Designing a minibinder against the cupin fold protein WbuC

The target is a WbuC cupin domain-containing metalloprotein from Rheinheimera. The site spans strand residues and neighboring loops, and it mixes charged, polar and aromatic side chains. The binder is a helical protein of 68 residues.

Target sequence: MLLDQALFTELLATAAQQPRRRTFLNLHQSFAEPVQRVVIAMQPDSYVPPHRHTESQQWELFVMLAGTVDFLQFDEAGTVTARWHLCAGSAVTSLELAPGQWHTVLARGPGAVFLEVKQGPFDPAQPRHFAPFAPTEQDAQASFFQQWLCAATVGDVSPTWQEIAG

Starting binder: SYMEENKGSMDQEDVADFLLEMLKKFKKNPGSLSKDDLEDVFIAASLYADYKEHFAEPLKAVRKALKQ

The predicted pose of the binder on its target:
């Protein structure tokens, strides 16, 4: 299968029609595969809550295919410890995330498409963990928190979003 | 239903999170889940063949409750 611009355009259009403003395409056939590969298309208003994996030594590799993302990393208190700007066709296109890091991703501009490669097999009984310093996608304050993520820089502490009227 | 509206934007990790939470609620209190919730468990489990094997026993219990 070719991962080409026509596919990326289609995936971004599909993402725009989804409630969560993102969609995906699995390239692997089963959870048993030793390398899990997924194409993700995101609109800029898609909120991915900060999360991590702690029960495995699972690395994650991100490779930009179209557009731009910002990747953010946090410490346990919700302080931004890193912000990386990745852009397809630029000098910086890819990031490998060490296991156990609190992180999230923001699509910038008109949207982004990236390849996520993870160590497999995938164990669906081992949940990922969502950061207690951030709202869930179902919290009314998710939009407020997403706006903060867009502007946050290294050293900024996550806001007390629970006090914001939804 | 939740799964009918959202499955197009849920990757395998999102579906796993949903299944784990719903199966946990079912085990603690089956009555906390509506028939739509129970049907959503099967919609979610059908999105990838692997789920039926990984969650075989709790899915049997949910199926029995749906037939009641």
């Amino acid at each position: 299968m070719l991962l080409d611009q026509a596919l990326f355009t289609e995936l971004l259009a599909t993402a725009a029609q989804q409630p969560r403003r993102r969609t995906f395409l699995n390239l692997h056939q089963s959870f048993a595969e030793p390398v899990q590969r997924v194409v993700i298309a995101m609109q800029p208003d898609s909120y991915v809550p900060p999360h991590r994996h702690t029960e495995s030594q699972q690395w994650e590799l991100f490779v930009m295919l179209a557009g731009t993302v910002d990747f953010l990393q946090f410490d346990e208190a919700g302080t931004v410890t890193a912000r990386w700007h990745l852009c397809a066709g630029s000098a910086v296109t890819s990031l490998e995330l060490a296991p156990g890091q609190w992180h999230t991703v923001l699509a910038r501009g008109p949207g982004a498409v990236f390849l996520e490669v993870k160590q497999g097999p995938f164990d669906p009984a081992q949940p990922r963990h969502f950061a207690p310093f951030a709202p869930t996608e179902q919290d009314a304050q998710a939009s407020f928190f997403q706006q903060w993520l867009c502007a946050a820089t290294v050293g900024d502490v996550s806001p007390t979003w629970q006090e914001i009227a939804g | 239903s939740y799964m009918e509206e959202n499955k197009g934007s849920m990757d395998q990790e999102d579906v796993a999170d949903f299944l784990l939470e719903m199966l946990k609620k079912f085990k603690k209190n089956p009555g906390s889940l509506s028939k739509d919730d129970l049907e959503d468990v099967f919609i979610a489990a059908s999105l990838y063949a692997d789920y039926k094997e990984h969650f075989a026993e709790p899915l049997k219990a949910v199926r029995k409750a749906l037939k009641q």

All structures and binding effects described here are computed, and none has been measured. Each round mutates the best binder so far, called the parent, and is judged against it.

Round 1 tests S9Y/D14Y/A16I. The binder's loop residue S9 touches target Q18 and R20 and hydrogen bonds to R20 through its backbone. In helix 2, D14 forms salt bridges with target R20 and R128, while A16 lies against target F122 and P124. The combination is predicted to be severely damaging, and no reliable bound structure emerges. Lost charge pairing and crowding by larger side chains are both plausible causes.

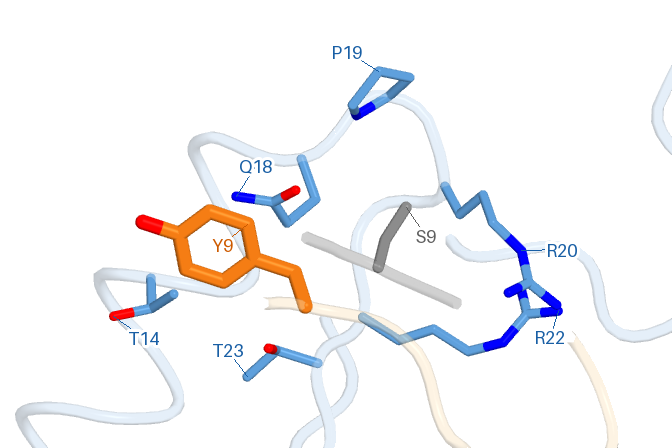
S9Y beside target Q18, P19 and R20, with the old side chain gray, the new one orange and target residues blue. Here and below, any dashes link polar atoms that lie close in one sampled model; a bond that most other predictions lack is treated as absent in the text.

Round 2 makes N6Y in helix 1, where the asparagine only grazes target P19 and R20. Predicted affinity rises, and the variant becomes the parent. The tyrosine rests against both residues, probably because a broad ring can cover the proline and the arginine's flat end better than a short amide can.

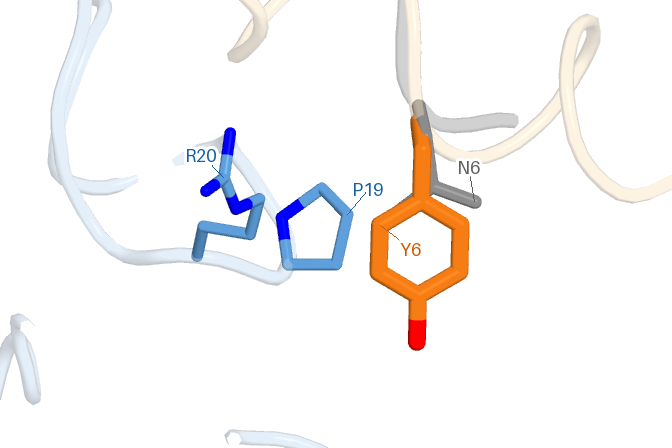
N6Y with target P19 and R20.

Round 3 introduces D11W/Y51E. Loop residue D11 touches target F24 and sits near the like charge of target E116, while Y51 in helix 4 contacts target F31 and P124. The variant scores below the parent. W11 reaches further, to target V38, K118 and N26, but E51 leaves P124 and takes over the hydrogen bond that binder D50 made to the F31 backbone. The disruption around helix 4 may outweigh anything the tryptophan adds.

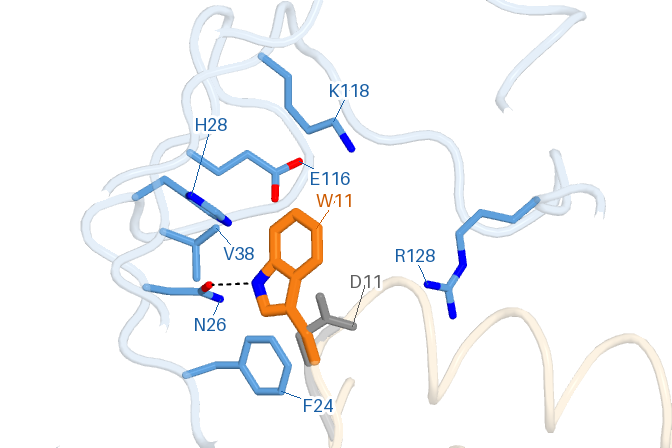
D11W with target F24, N26, V38 and K118.

Round 4 combines S9E/Q12N/E13D. Besides S9, this alters two helix 2 residues: Q12 hydrogen bonds to target N26, H28 and Q36, and E13 hydrogen bonds to target H53 and pairs with target K118. Predicted affinity falls steeply. Most contacts survive, but N12 no longer reaches Q36, and binder Y6 and A16 lose target R20 and F122, respectively. Shortening adjacent side chains may strain the fit, although S9E could also contribute.

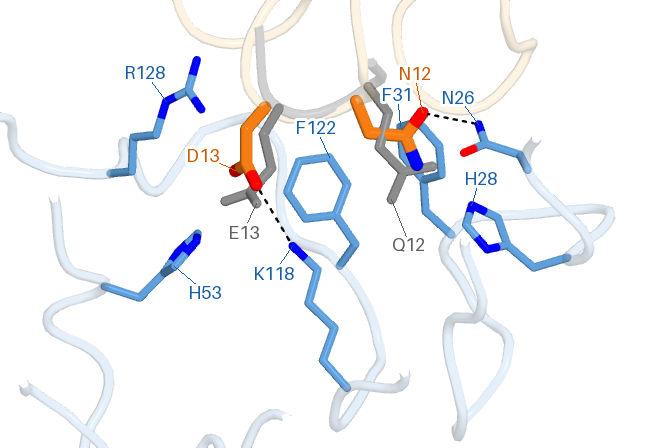
Q12N and E13D with target N26, H28, H53 and K118.

Round 5 tries Y6L/G8F/D14L, replacing the ring against target P19 and R20, a loop glycine whose backbone bonds to target T23, and the aspartate between the target's arginines. The set is predicted to destabilize the complex greatly, leaving no dependable pose. Leucine cannot pair with arginine, and the loop may need glycine's flexibility, but these effects cannot be separated.

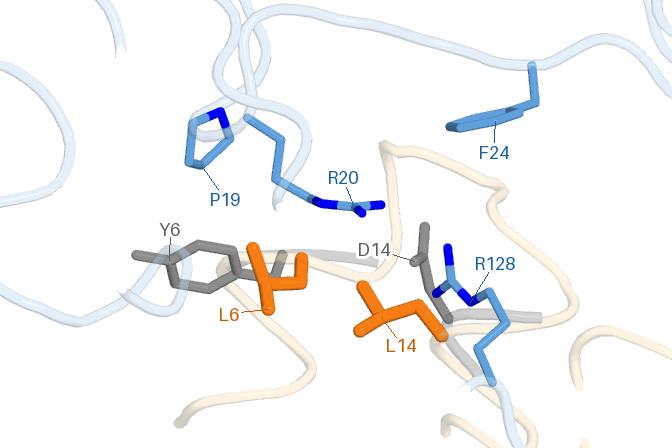
D14L and Y6L with target P19, R20 and R128.

In round 6, D11E/D14S/H54E changes the residue against target F24, the partner of target R20 and R128, and a helix 4 histidine touching target P124. The result scores far below the parent, again without a trustworthy placement. Removal of the D14 charge is common to the three variants that have lacked a pose, which makes it a suspect.

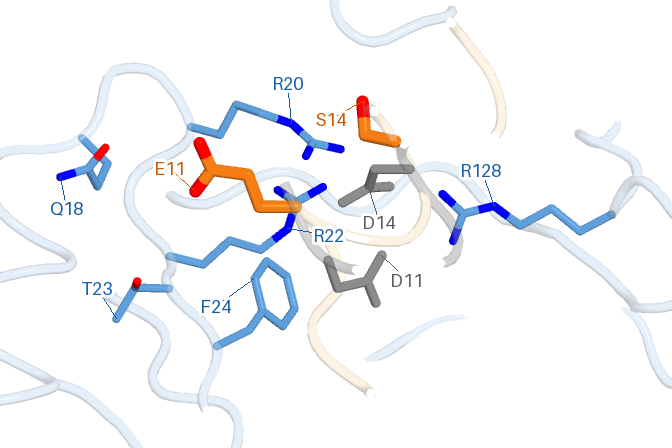
D11E and D14S, overlaid on the parent's pose, with target R20, F24 and R128.

Round 7 makes M10A/D14A. Loop residue M10 only brushes target R20 and F24, whereas D14 forms its salt bridges. The pair is predicted to be damaging. A14 hardly reaches either arginine, and the nearby binder loop rearranges its contacts. Since M10 touched so little, the missing carboxylate is the likelier cause.

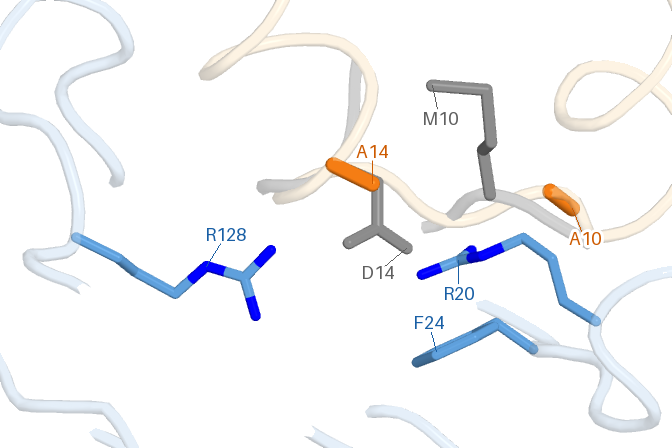
D14A and M10A with target R20, F24 and R128.

Round 8 tests D11S/H54F, at the positions touching target F24 and P124, respectively. The change is predicted to be advantageous, and both mutations pass into the parent. S11 keeps the F24 contact without placing a negative charge near target E116, and F54 extends from P124 to target A125. Reduced repulsion, better nonpolar contact or both could account for the gain.

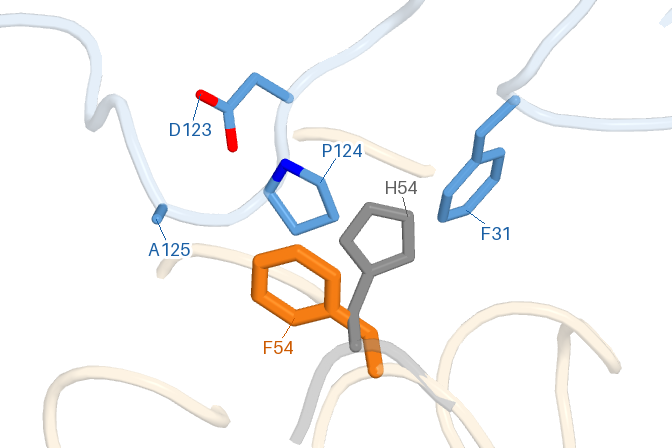
H54F with target P124 and A125.

Round 9 introduces Y6F/D50F. Y6 covers target P19 and R20, while D50 in helix 4 touches target S30 and F31 and hydrogen bonds to the F31 backbone. Predicted affinity falls sharply. F6 keeps the tyrosine's contacts, but F50 finds no lasting partner, and the binder shifts, pulling its Y51 and F54 off target P124. This suggests that D50 helps position helix 4.

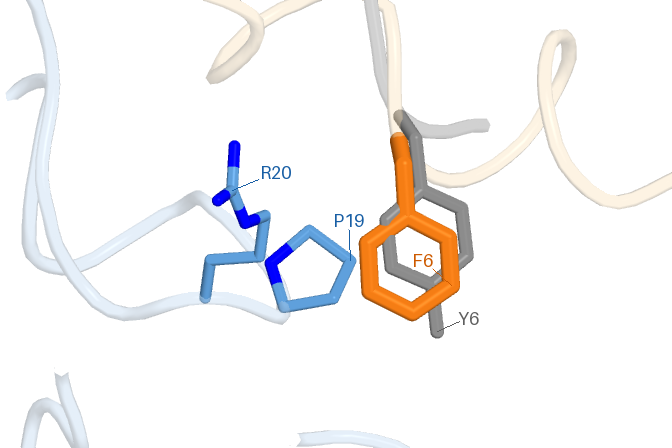
Y6F with target P19 and R20.

Round 10 makes E5P in helix 1, where the glutamate has only a glancing contact with target P19. The mutation is predicted to be tolerated, with no clear gain, so the parent stays. Proline skims target Q18 and P19, consistent with a peripheral position.

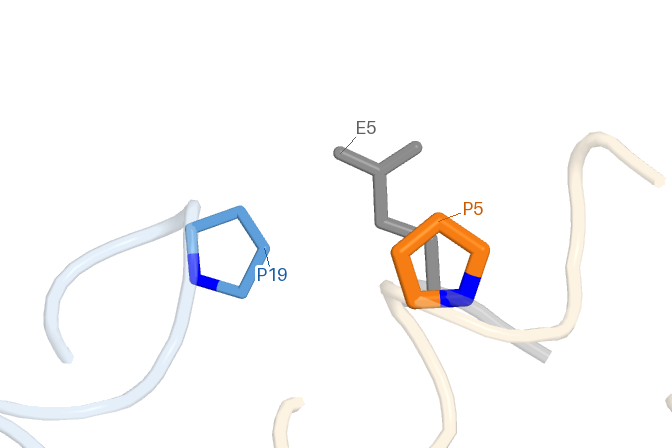
E5P with target P19.

Round 11 combines F42L/A49P/Y51F. Neither F42 in helix 3 nor A49 in helix 4 contacts the target consistently, while Y51 lies against target F31 and P124. The set is predicted to stabilize the complex and is carried forward. F51 keeps the same partners, L42 and P49 still make no regular contact, and binder E5 settles against target P19. These contacts scarcely explain the gain; proline might help by stiffening the start of helix 4.

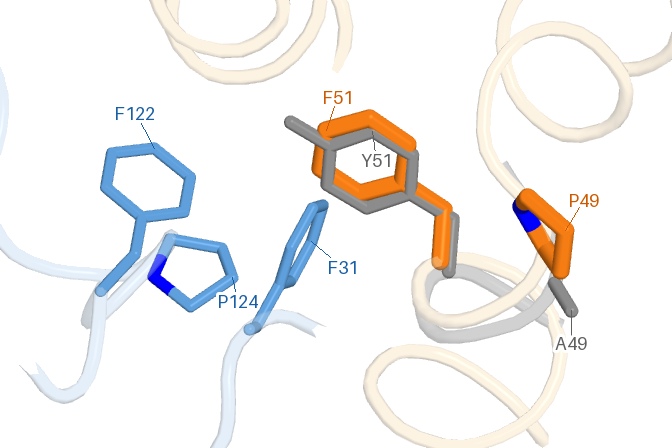
Y51F and A49P with target F31, F122 and P124.

Round 12 makes D14E alone, lengthening the side chain that pairs with target R20 and R128. It scores below the parent. E14 retains those salt bridges and adds one to target R22, but it also approaches the negative charge of target E137, and binder E5 loses target P19. Charge alone appears insufficient here, and aspartate's shorter reach probably fits better.

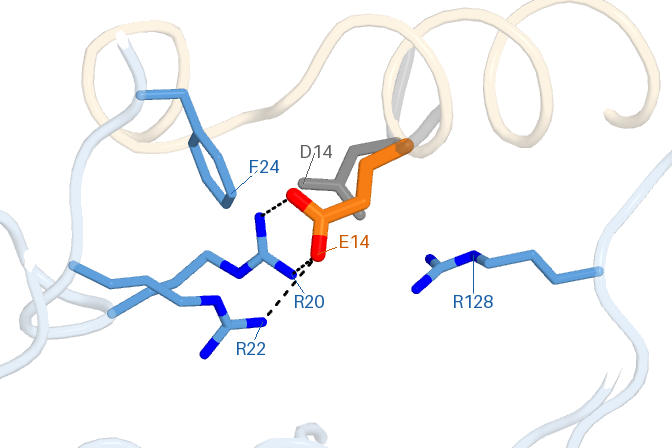
D14E with target R20, R22 and R128.

Round 13 tries E13A/D14A/F51V. This removes the acid that bonds to target H53 and K118, the acid between target R20 and R128, and the ring against target F31 and P124. A large fall in affinity is predicted. The alanines make none of those polar bonds, and V51 touches only F31. The loss of D14 and of the P124 contact both echo earlier setbacks.

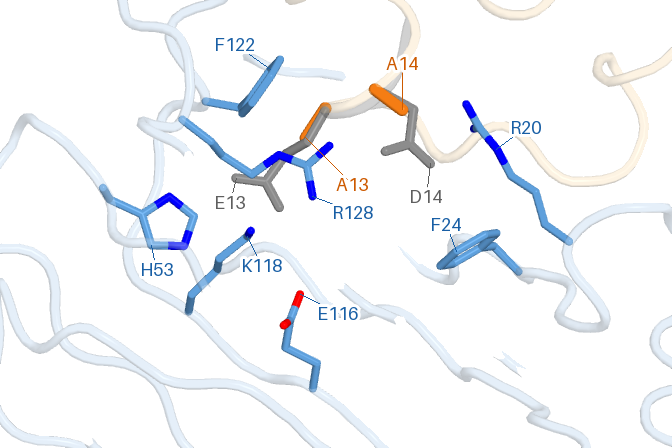
E13A and D14A with target R20, H53, K118 and R128.

Round 14 tests E13I/F51L. Alongside its polar bonds, E13 touches target F122 and R128 and lies near target E116, while F51 spans target F31 and P124. The variant scores level with the parent, which is retained. I13 gives up the polar bonds but still touches F122 and R128, and L51 reaches both of the ring's partners. The E13 salt bridge therefore seems dispensable, perhaps because repulsion from E116 offsets it.

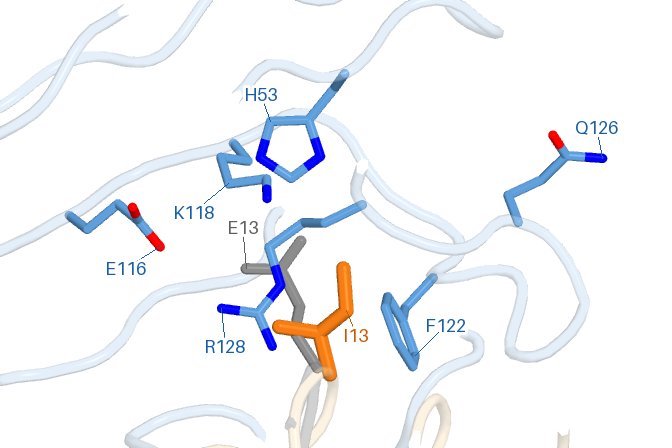
E13I with target H53, E116, K118 and F122.

Round 15 makes Y6N/F51Y/F54H, restoring the starting residues where rings contact target P19 and R20, F31 and P124, and P124 and A125. Predicted affinity is essentially unchanged, and the parent stands. N6 touches only R20, H54 touches only P124, and Y51 keeps both partners. Although N6Y helped earlier, these three mutations are collectively expendable here, which hints that the remaining D11S, F42L and A49P supply much of the benefit.

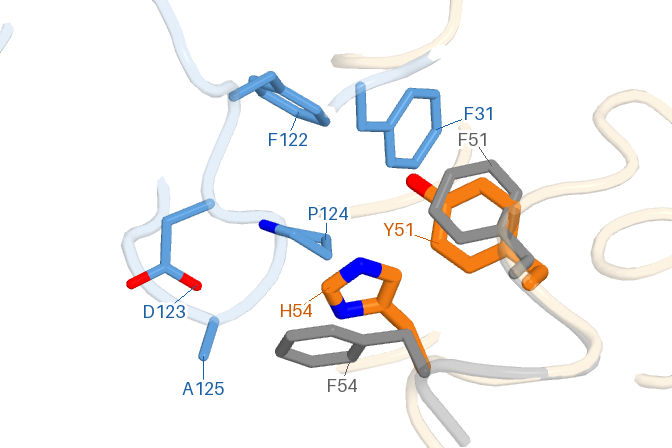
F51Y and F54H with target F31, P124 and A125.

Round 16 introduces Y6R/Y48R. Y6 rests on target P19 and R20, and loop residue Y48 on target N26 and F31. The pair is predicted to be strongly damaging. R6 loses regular contact, R48 trades N26 for target F122, and binder A16 and L20 leave target P124 and A125. Added positive charge may be unwelcome at an arginine-rich site.

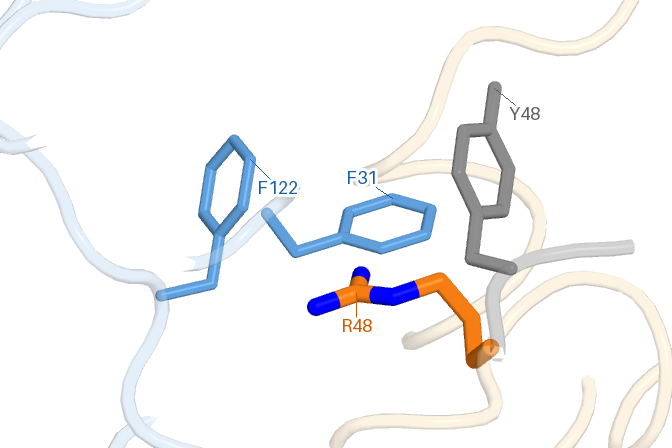
Y48R with target F31 and F122, the parent overlaid on the new pose.

Round 17 combines Y6R/S9T/Q12M. Y6 and S9 both adjoin target R20, and Q12 hydrogen bonds to target N26, H28 and Q36. The variant scores far below the parent. R6 again has no stable partner, and T9 keeps only its backbone bond to R20 and its contact with target Q18. M12 touches target H28, F31 and F122 but forms none of glutamine's hydrogen bonds, a likely cost, though not one tested alone.

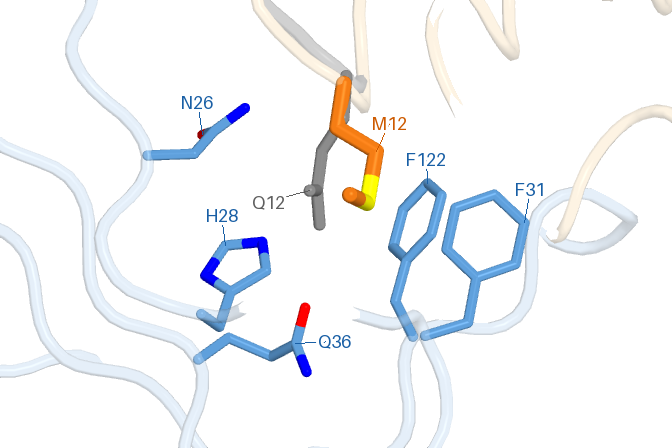
Q12M with target N26, H28, F31, Q36 and F122.

The best design comes from round 11 and carries N6Y/D11S/F42L/A49P/Y51F/H54F. Its modelled interface is confident, and its predicted affinity is far above that of the starting binder.

Final binder: SYMEEYKGSMSQEDVADFLLEMLKKFKKNPGSLSKDDLEDVLIAASLYPDFKEFFAEPLKAVRKALKQ

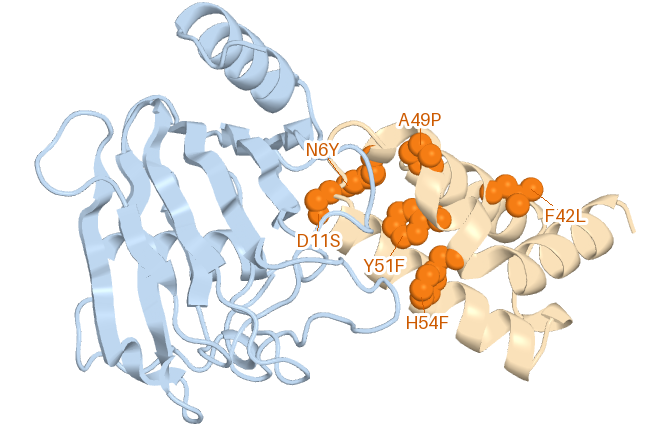
The final complex, with the target pale blue, the binder pale orange and side chains that differ from the start shown as orange spheres.

The predictions favor a binder with precise polar contacts flanked by nonpolar ones. The strongest case is for aspartate at binder position 14, between target R20 and R128, where even glutamate does worse. Evidence from combined mutations also favors glutamine at 12 for target N26, H28 and Q36, aspartate at 50 for the target F31 backbone, and small residues at 8 and 9 along target R20 and T23.

Binder position 51 appears to need a ring or leucine that spans target F31 and P124. Tyrosine suits 6 and 48, and phenylalanine suits 54, although the rings at 6 and 54 are not essential. Neutral serine at 11, near target E116, is worth keeping along with L42 and P49, while positions 5 and 13 allow some variation. The predictions argue against replacing D14, disturbing the hydrogen bonds of Q12 or D50, putting valine or glutamate at 51, and introducing arginine at 6 or 48.